# Mutating an antibody Fv against a Mycoplasmatota virulence protein

The target is a virulence protein from Mycoplasmatota, or possibly one domain of it.

Target sequence: MYGLVFYLKKEILMREYDQGESDYKQAYEDIRDILRHYGFHWLSNSFYFSRSINNLLQITKALQHIKSISWFKKALVSLHVFKMEDLSNFTEYIIGEE

Starting Fv, numbered sequentially along each chain: VH: QVQLVQSGAEVKKPGSSVKVSCKASGYYFISYYMHWVRQAPGQGLEWMGWIFAIRDETQYNEKFKGRVTITADKSTSTAYMELSSLRSEDTAVYYCARRYDKRMYWGQGTTVTVSS VL: DIQMTQSPSSLSASVGDRVTITCKASQNINIYLAWYQQKPGKAPKSLISSASRLNSGVPSRFSGSGSGTDFTLTISSLQPEDFATYFCQQQYSLPWTFGQGTKVEIK

Backbone model:
Amino acid sequence: MYGLVFYLKKEILMREYDQGESDYKQAYEDIRDILRHYGFHWLSNSFYFSRSINNLLQITKALQHIKSISWFKKALVSLHVFKMEDLSNFTEYIIGEE
Amino acid sequence: QVQLVQSGAEVKKPGSSVKVSCKASGYYFISYYMHWVRQAPGQGLEWMGWIFAIRDETQYNEKFKGRVTITADKSTSTAYMELSSLRSEDTAVYYCARRYDKRMYWGQGTTVTVSS
Amino acid sequence: DIQMTQSPSSLSASVGDRVTITCKASQNINIYLAWYQQKPGKAPKSLISSASRLNSGVPSRFSGSGSGTDFTLTISSLQPEDFATYFCQQQYSLPWTFGQGTKVEIK
Repeated sequence: MYGLVFYLKKEILMREYDQGESDYKQAYEDIRDILRHYGFHWLSNSFYFSRSINNLLQITKALQHIKSISWFKKALVSLHVFKMEDLSNFTEYIIGEE
Repeated sequence: QVQLVQSGAEVKKPGSSVKVSCKASGYYFISYYMHWVRQAPGQGLEWMGWIFAIRDETQYNEKFKGRVTITADKSTSTAYMELSSLRSEDTAVYYCARRYDKRMYWGQGTTVTVSS
Repeated sequence: DIQMTQSPSSLSASVGDRVTITCKASQNINIYLAWYQQKPGKAPKSLISSASRLNSGVPSRFSGSGSGTDFTLTISSLQPEDFATYFCQQQYSLPWTFGQGTKVEIK
């Protein structure tokens, strides 16, 4: 199971997002849709995971696609891919009474 | 090489519909907005709308009052623009255009003539 | 909608002349303005983006300037291939709107 996390510099994203809209937040929705196409599901912020990706070759296809996006490249500070054993949701445990 | 290849010229009667195709190649079609722009004879350019194929999301210029429908076929990397209830003033060249890094890349244009 | 007004609507010039075309927006569009060249029977060709950024493959005799509401396209030394119609376009908000065009003709 693989995870992907990135960080974009907001002021560069606001300047470079090229859809003619002033709302840079739409850029994050565009990336979310692209990564979902490759089997990455959004978890929170800019953190994504995939249960369906089993090897590095599958990840390189997603990376090649997002590399083609000029405003993403210009705004990118860091991007990391990591392998993980488990992903557990403890939200209901924390906010629940019991 | 990025290419946008549009369907051929059409002659239509008032009240009918036209559907123009735009086949894209050389880039990731689904992750870029595809725009449609028209130009009447001797007149300026007029933005009609866009589609973002990965979300199947569209936006239209209100001027066309729901007469325009933009669609995409992701498997063939082809966008379509359909204009209904045609009038003589819809006679124009119709362009598809892709925006990349603030630049517009245009198809060759499709002439649509509306005459009785 | 943001209105884009070009001037002049046409001009006659000789090869070697300096040509200036202006574009005025009805409201502040920052630097989100593009310039296009269009020859008869052909699609528009992108010349300048973001008011002043020359697109690759465009000759250096073309330049753009301005911000806010007033923008200028300059051709420093007109060449035979530059006789065409030129359009500005705002890319600040939808619907995108274009100037009416400036036709540059040989004198």

All structures and outcomes here are computed predictions, and none has been tested by experiment.

## VH I54F + R55Y + Y100R

VH I54 in CDR-H2 rests on the target's helical D33 and I34, VH R55 forms salt bridges with target D30 and D33, and VH Y100 in CDR-H3 lies against target S70. VH I54F + R55Y + Y100R: keep or toss?

Toss; predicted binding worsens sharply, and the Fv cannot be placed reliably. Losing the positive charge beside the aspartates may contribute, but this step cannot separate the three mutations.

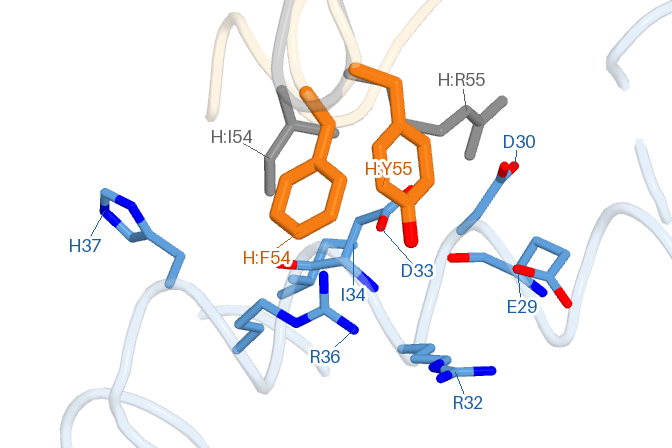
VH R55Y and I54F overlaid on the earlier pose near target D30, D33 and I34, with old side chains gray, new ones orange and target residues blue. The close-ups each come from a single predicted structure, whose polar contacts are dashed; some don't hold up in repeat predictions, and the text doesn't count them.

## VL Y92F

VL Y92 in CDR-L3 has no consistent contact with the target. Does Y92F improve binding?

No, it is predicted to be roughly neutral. The phenylalanine only grazes target E21, so the missing hydroxyl probably matters little. The starting Fv remains the working design.

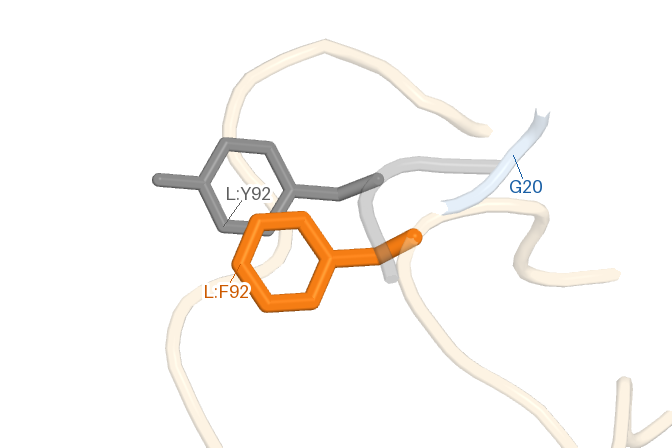
VL Y92F near target G20.

## VH S31W

VH S31 in CDR-H1 sits against target I34 and H65 and hydrogen-bonds to the histidine. If S31W were adopted, would it be worth keeping?

No, predicted binding declines steeply, and no dependable pose emerges. Tryptophan is probably too large for this space between helical residues.

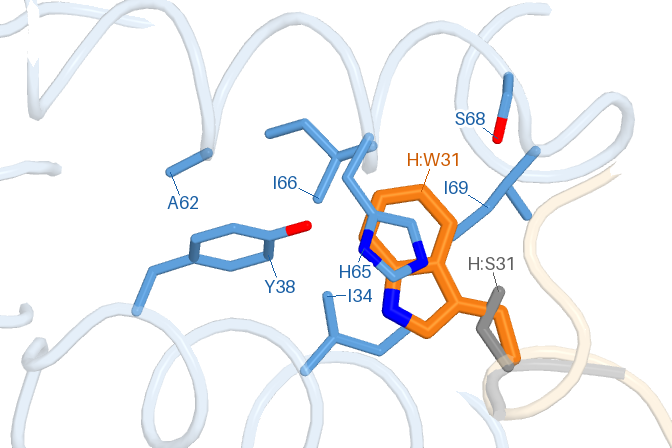
VH S31W overlaid on the earlier pose near target I34, Y38, H65 and I69.

## VH I54M

VH I54 leans on target D33 and I34. Is I54M one to keep or toss?

Toss; modelled binding worsens and the pose becomes uncertain. Methionine is also hydrophobic, but a long, flexible chain may fit this helix surface less well than a compact, branched one.

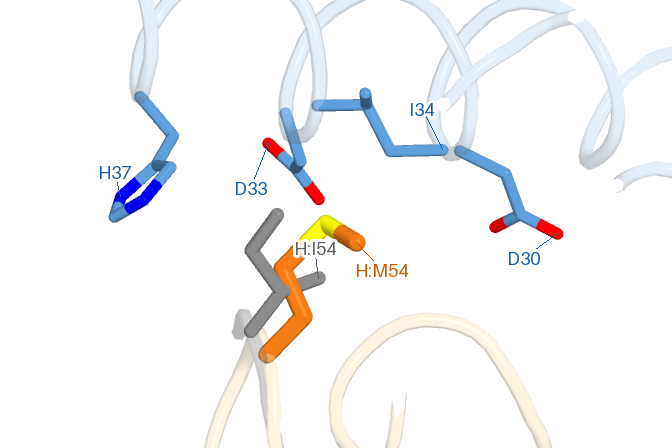
VH I54M near target D30, D33, I34 and H37.

## VL Q91R

VL Q91 in CDR-L3 makes no lasting contact with the target. Does Q91R improve binding?

No, the prediction is about the same, and glutamine stays. Arginine finds no steady partner either. Elsewhere, VL Y32 meets target S22 and VL R53 forms a salt bridge with target E16, without evident benefit.

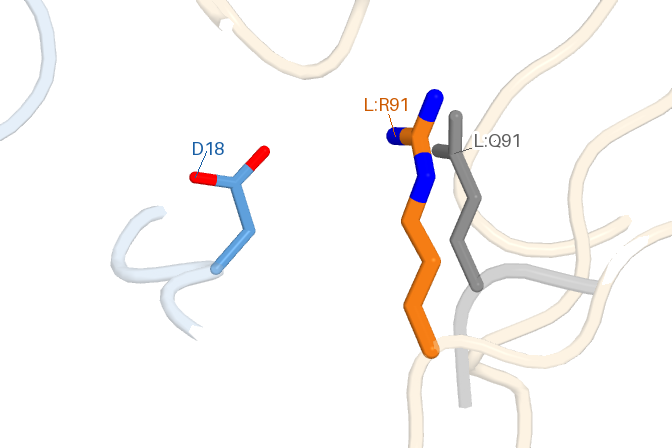
VL Q91R near target D18.

## VL Q91K

The same unengaged VL glutamine now becomes lysine. Would Q91K be worth keeping?

No, predicted binding declines, and the placement is unreliable. Charge alone is an unlikely cause, since arginine is tolerated, and the contacts do not explain the difference.

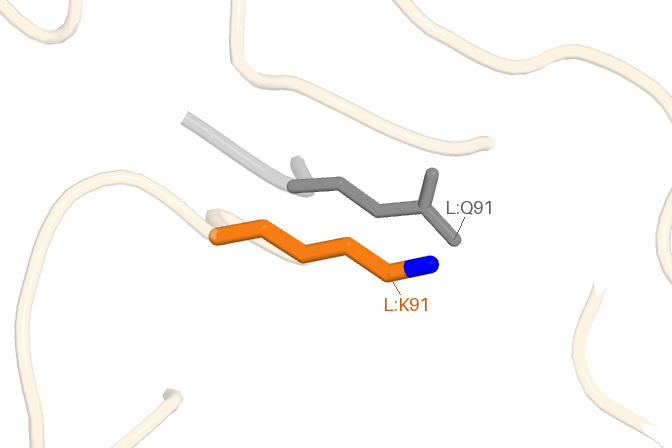
VL Q91K, with no target residue close enough to draw.

## VH I30M

VH I30 in CDR-H1 nestles against the target's helical H37 and H65. I30M: keep or toss?

Toss; computed binding worsens, with no trustworthy pose. As at VH 54, a branched side chain may give a better-defined surface than methionine, here for the histidine rings.

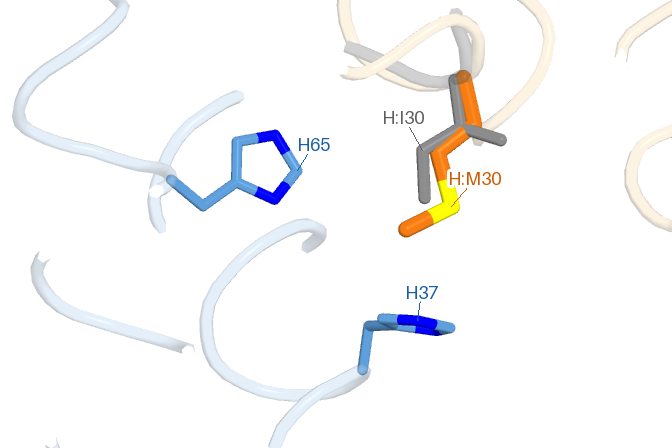
VH I30M near target H37 and H65.

## VL L94N

VL L94 in CDR-L3 just brushes E21 in the target's Y17–S22 loop. Does L94N improve binding?

Yes, in the prediction, and it enters the working design. Asparagine also only brushes target E21, though a polar group may suit that acidic neighbor better. The salt bridge between VL R53 and target E16 appears too, but it brought no gain with VL Q91R, so the cause is uncertain.

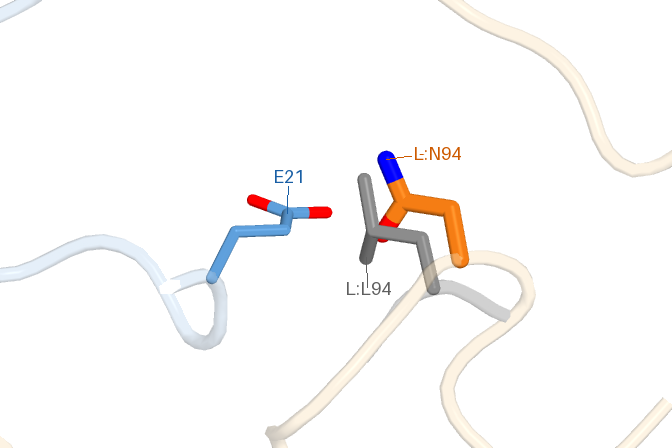
VL L94N near target E21.

## VH T58A + VL Y92F + VL N94S

VH T58 in CDR-H2 has no regular target contact, while VL Y92 and N94 lightly touch target E21. If all three mutations were adopted, would they be worth keeping?

Yes, predicted binding improves, and all three are carried forward. VL S94 hydrogen-bonds to target E21, including through its own backbone. VL F92 still grazes that glutamate, and VH A58 stays out of contact. VH Y33 gains a backbone hydrogen bond to target Q19 and joins VH W50 against target G20. A closer grip on the loop is a plausible reason, but no single mutation can take the credit.

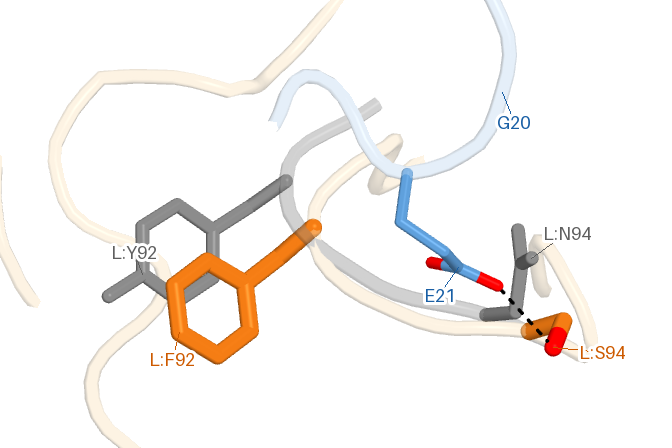
VL Y92F and N94S near target G20 and E21.

## VH Y33Q

VH Y33 in CDR-H1 covers target Q19 and G20, and its backbone hydrogen-bonds to Q19. Y33Q: keep or toss?

Toss; predicted binding is far worse. Glutamine keeps that bond and adds another to the backbone of target Q19, while VH D101 gains one to target S70. But packing on target G20 disappears, VH W50 leaves the loop, and VH S31 loses target I34. The aromatic ring probably supports packing that extra hydrogen bonds cannot replace.

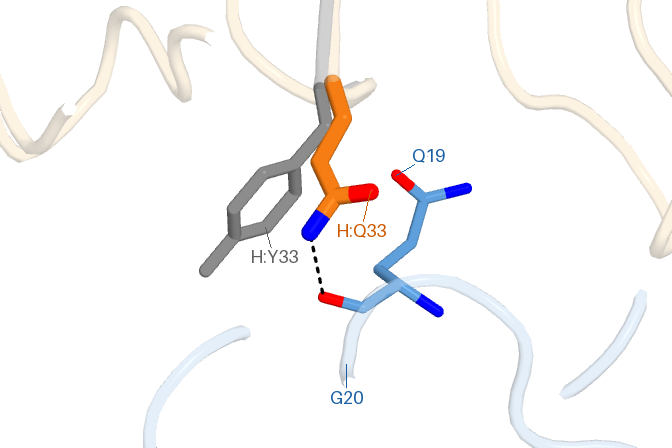
VH Y33Q near target Q19 and G20.

## VH S31V

VH S31 still touches target I34 and hydrogen-bonds to target H65. Does S31V improve binding?

No, it is roughly neutral in the prediction, so serine stays. Valine gives up H65 and settles against target I34 and I69, while VH Y33 reaches target D30 and VH F52 reaches I34. The new contacts seem to offset the lost ones. Together with tryptophan, this suggests that size matters more than polarity here.

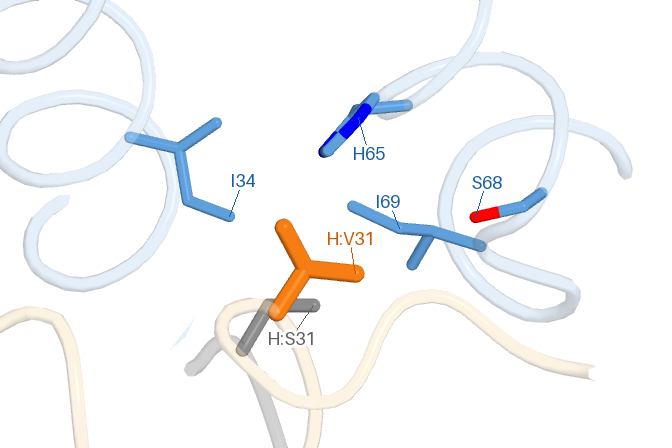
VH S31V near target I34, H65, S68 and I69.

## VH R55L

VH R55 pairs with target D30 and D33, which lie about a helical turn apart. Would R55L be worth keeping?

No, predicted binding falls steeply, leaving no reliable pose. Leucine can offer the aspartates neither charge nor hydrogen bonds. This mutation stands alone, so it points to those salt bridges more directly than the first step does.

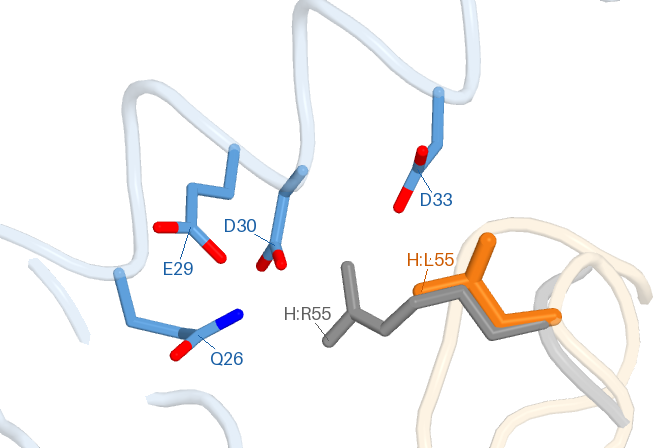
VH R55L overlaid on the earlier pose near target E29, D30 and D33.

## VH Y32N

VH Y32 in CDR-H1 hydrogen-bonds to the backbone of target S68. Y32N: keep or toss?

Keep; predicted binding improves, and the working design takes it. Asparagine has no steady target contact, but neighboring VH Y33 now hydrogen-bonds to target Y17 and D30 and lies against D30. Its backbone bond to target Q19 goes, as does the packing of VH Y33 and W50 on target G20. The smaller residue may help indirectly, by letting its neighbor settle between the target's loop and helix.

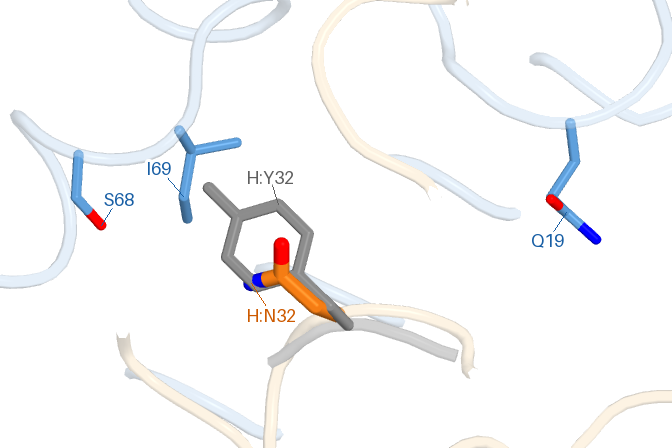
VH Y32N near target Q19, S68 and I69.

## VH D101H

VH D101 in CDR-H3 forms a salt bridge with target K74 and hydrogen bonds with target S70 and, through its backbone, D18. It also sits near the like-charged target E16. Does D101H improve binding?

No, it makes predicted binding much worse. Histidine keeps the hydrogen bonds, and VH K102 gains contacts with target R15 and D18, but the salt bridge becomes mere packing. Pairing with K74 apparently outweighs any repulsion from E16.

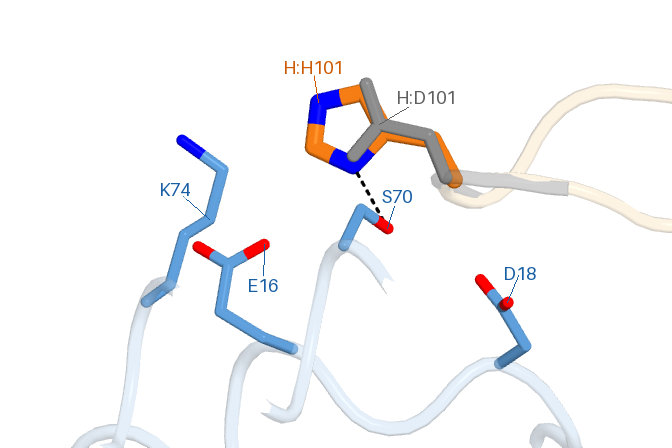
VH D101H near target E16, D18, S70 and K74.

## VH I54V

VH I54 now contacts target H37 as well as D33 and I34. If I54V were adopted, would it be worth keeping?

Not especially; predicted binding barely changes, and isoleucine stays. Valine holds D33 and I34 but misses H37, and VL Y32 loses a hydrogen bond to the backbone of target M14. Valine shares isoleucine's branching, which may be why it is tolerated where methionine is not.

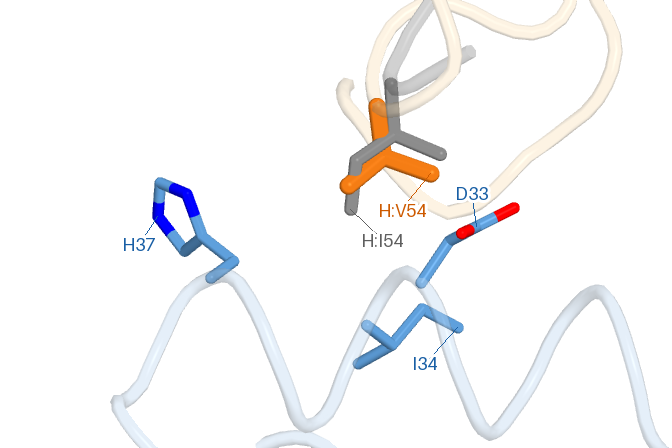
VH I54V near target D33, I34 and H37.

## VL F92Y

VL F92 now rests on target E21. F92Y: keep or toss?

Either; predicted binding is essentially unaffected, and phenylalanine stays. Tyrosine skims target G20, E21 and S22. The swap is neutral in both directions, so the hydroxyl seems unimportant.

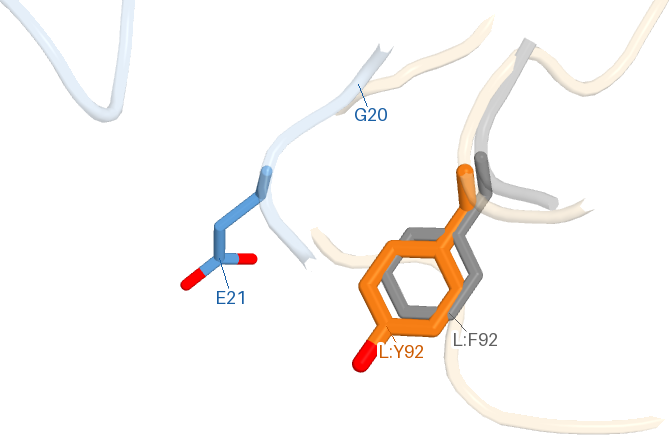
VL F92Y near target G20 and E21.

## VH Y33R + VH Y100D + VL R53Q

VH Y33 hydrogen-bonds to target Y17 and D30 and touches Q19. VH Y100 lies on target S70 and bonds to the backbone of S68. VL R53 in CDR-L2 pairs with target E16, close to the positive R15 and K74. Do these three mutations improve binding?

No, they make predicted binding worse. VH R33 keeps target Q19 and forms a salt bridge with D30 but loses Y17, while VH D100 and VL Q53 have no steady contacts. VH K102, VL Y32 and VL W96 also lose their links to target Y17, M14 and Q19, respectively. The losses probably outweigh the new charge pair, though the blame cannot be assigned to one mutation.

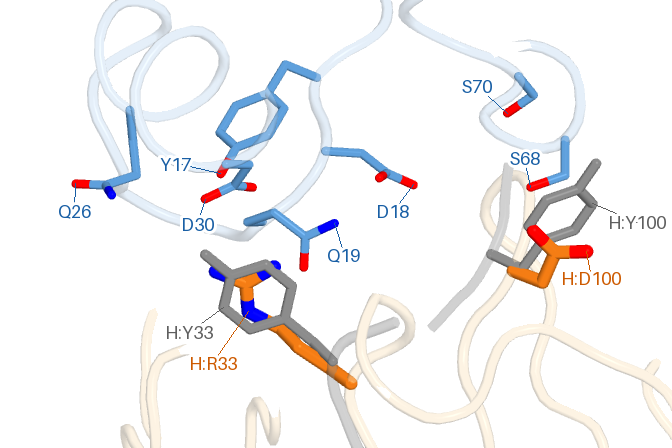
VH Y33R and Y100D near target Y17, Q19, D30, S68 and S70.

## What this target wants

The best design differs from the start by VH Y32N + T58A and VL Y92F + L94S. It is predicted to bind far better, with a confidently modelled interface.

Final Fv: VH: QVQLVQSGAEVKKPGSSVKVSCKASGYYFISNYMHWVRQAPGQGLEWMGWIFAIRDEAQYNEKFKGRVTITADKSTSTAYMELSSLRSEDTAVYYCARRYDKRMYWGQGTTVTVSS VL: DIQMTQSPSSLSASVGDRVTITCKASQNINIYLAWYQQKPGKAPKSLISSASRLNSGVPSRFSGSGSGTDFTLTISSLQPEDFATYFCQQQFSSPWTFGQGTKVEIK

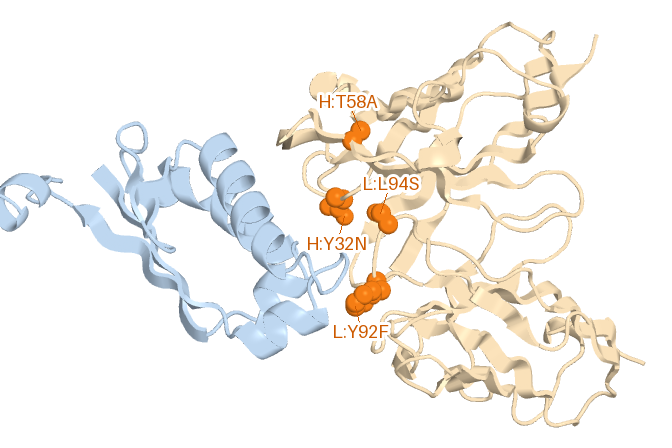
The whole final complex, with the target pale blue, the binder pale orange and side chains that differ from the start as orange spheres.

The predictions favor matched charges: arginine at VH 55 for target D30 and D33, and aspartate at VH 101 for target K74. Against the helices they favor compact side chains: isoleucine at VH 30, serine or valine at VH 31, and isoleucine or valine at VH 54.

Around the target's loop, they favor tyrosine at VH 33 with the smaller asparagine beside it at VH 32, and a small polar residue at VL 94. Either aromatic tested serves at VL 92. VH R99, Y100 and K102 and VL R53 also contribute contacts, but none is tested alone.

The predictions argue against bulk at VH 31, methionine at VH 30 or 54, lysine at VL 91, removing the ring at VH 33, and giving up the charge at VH 55 or 101.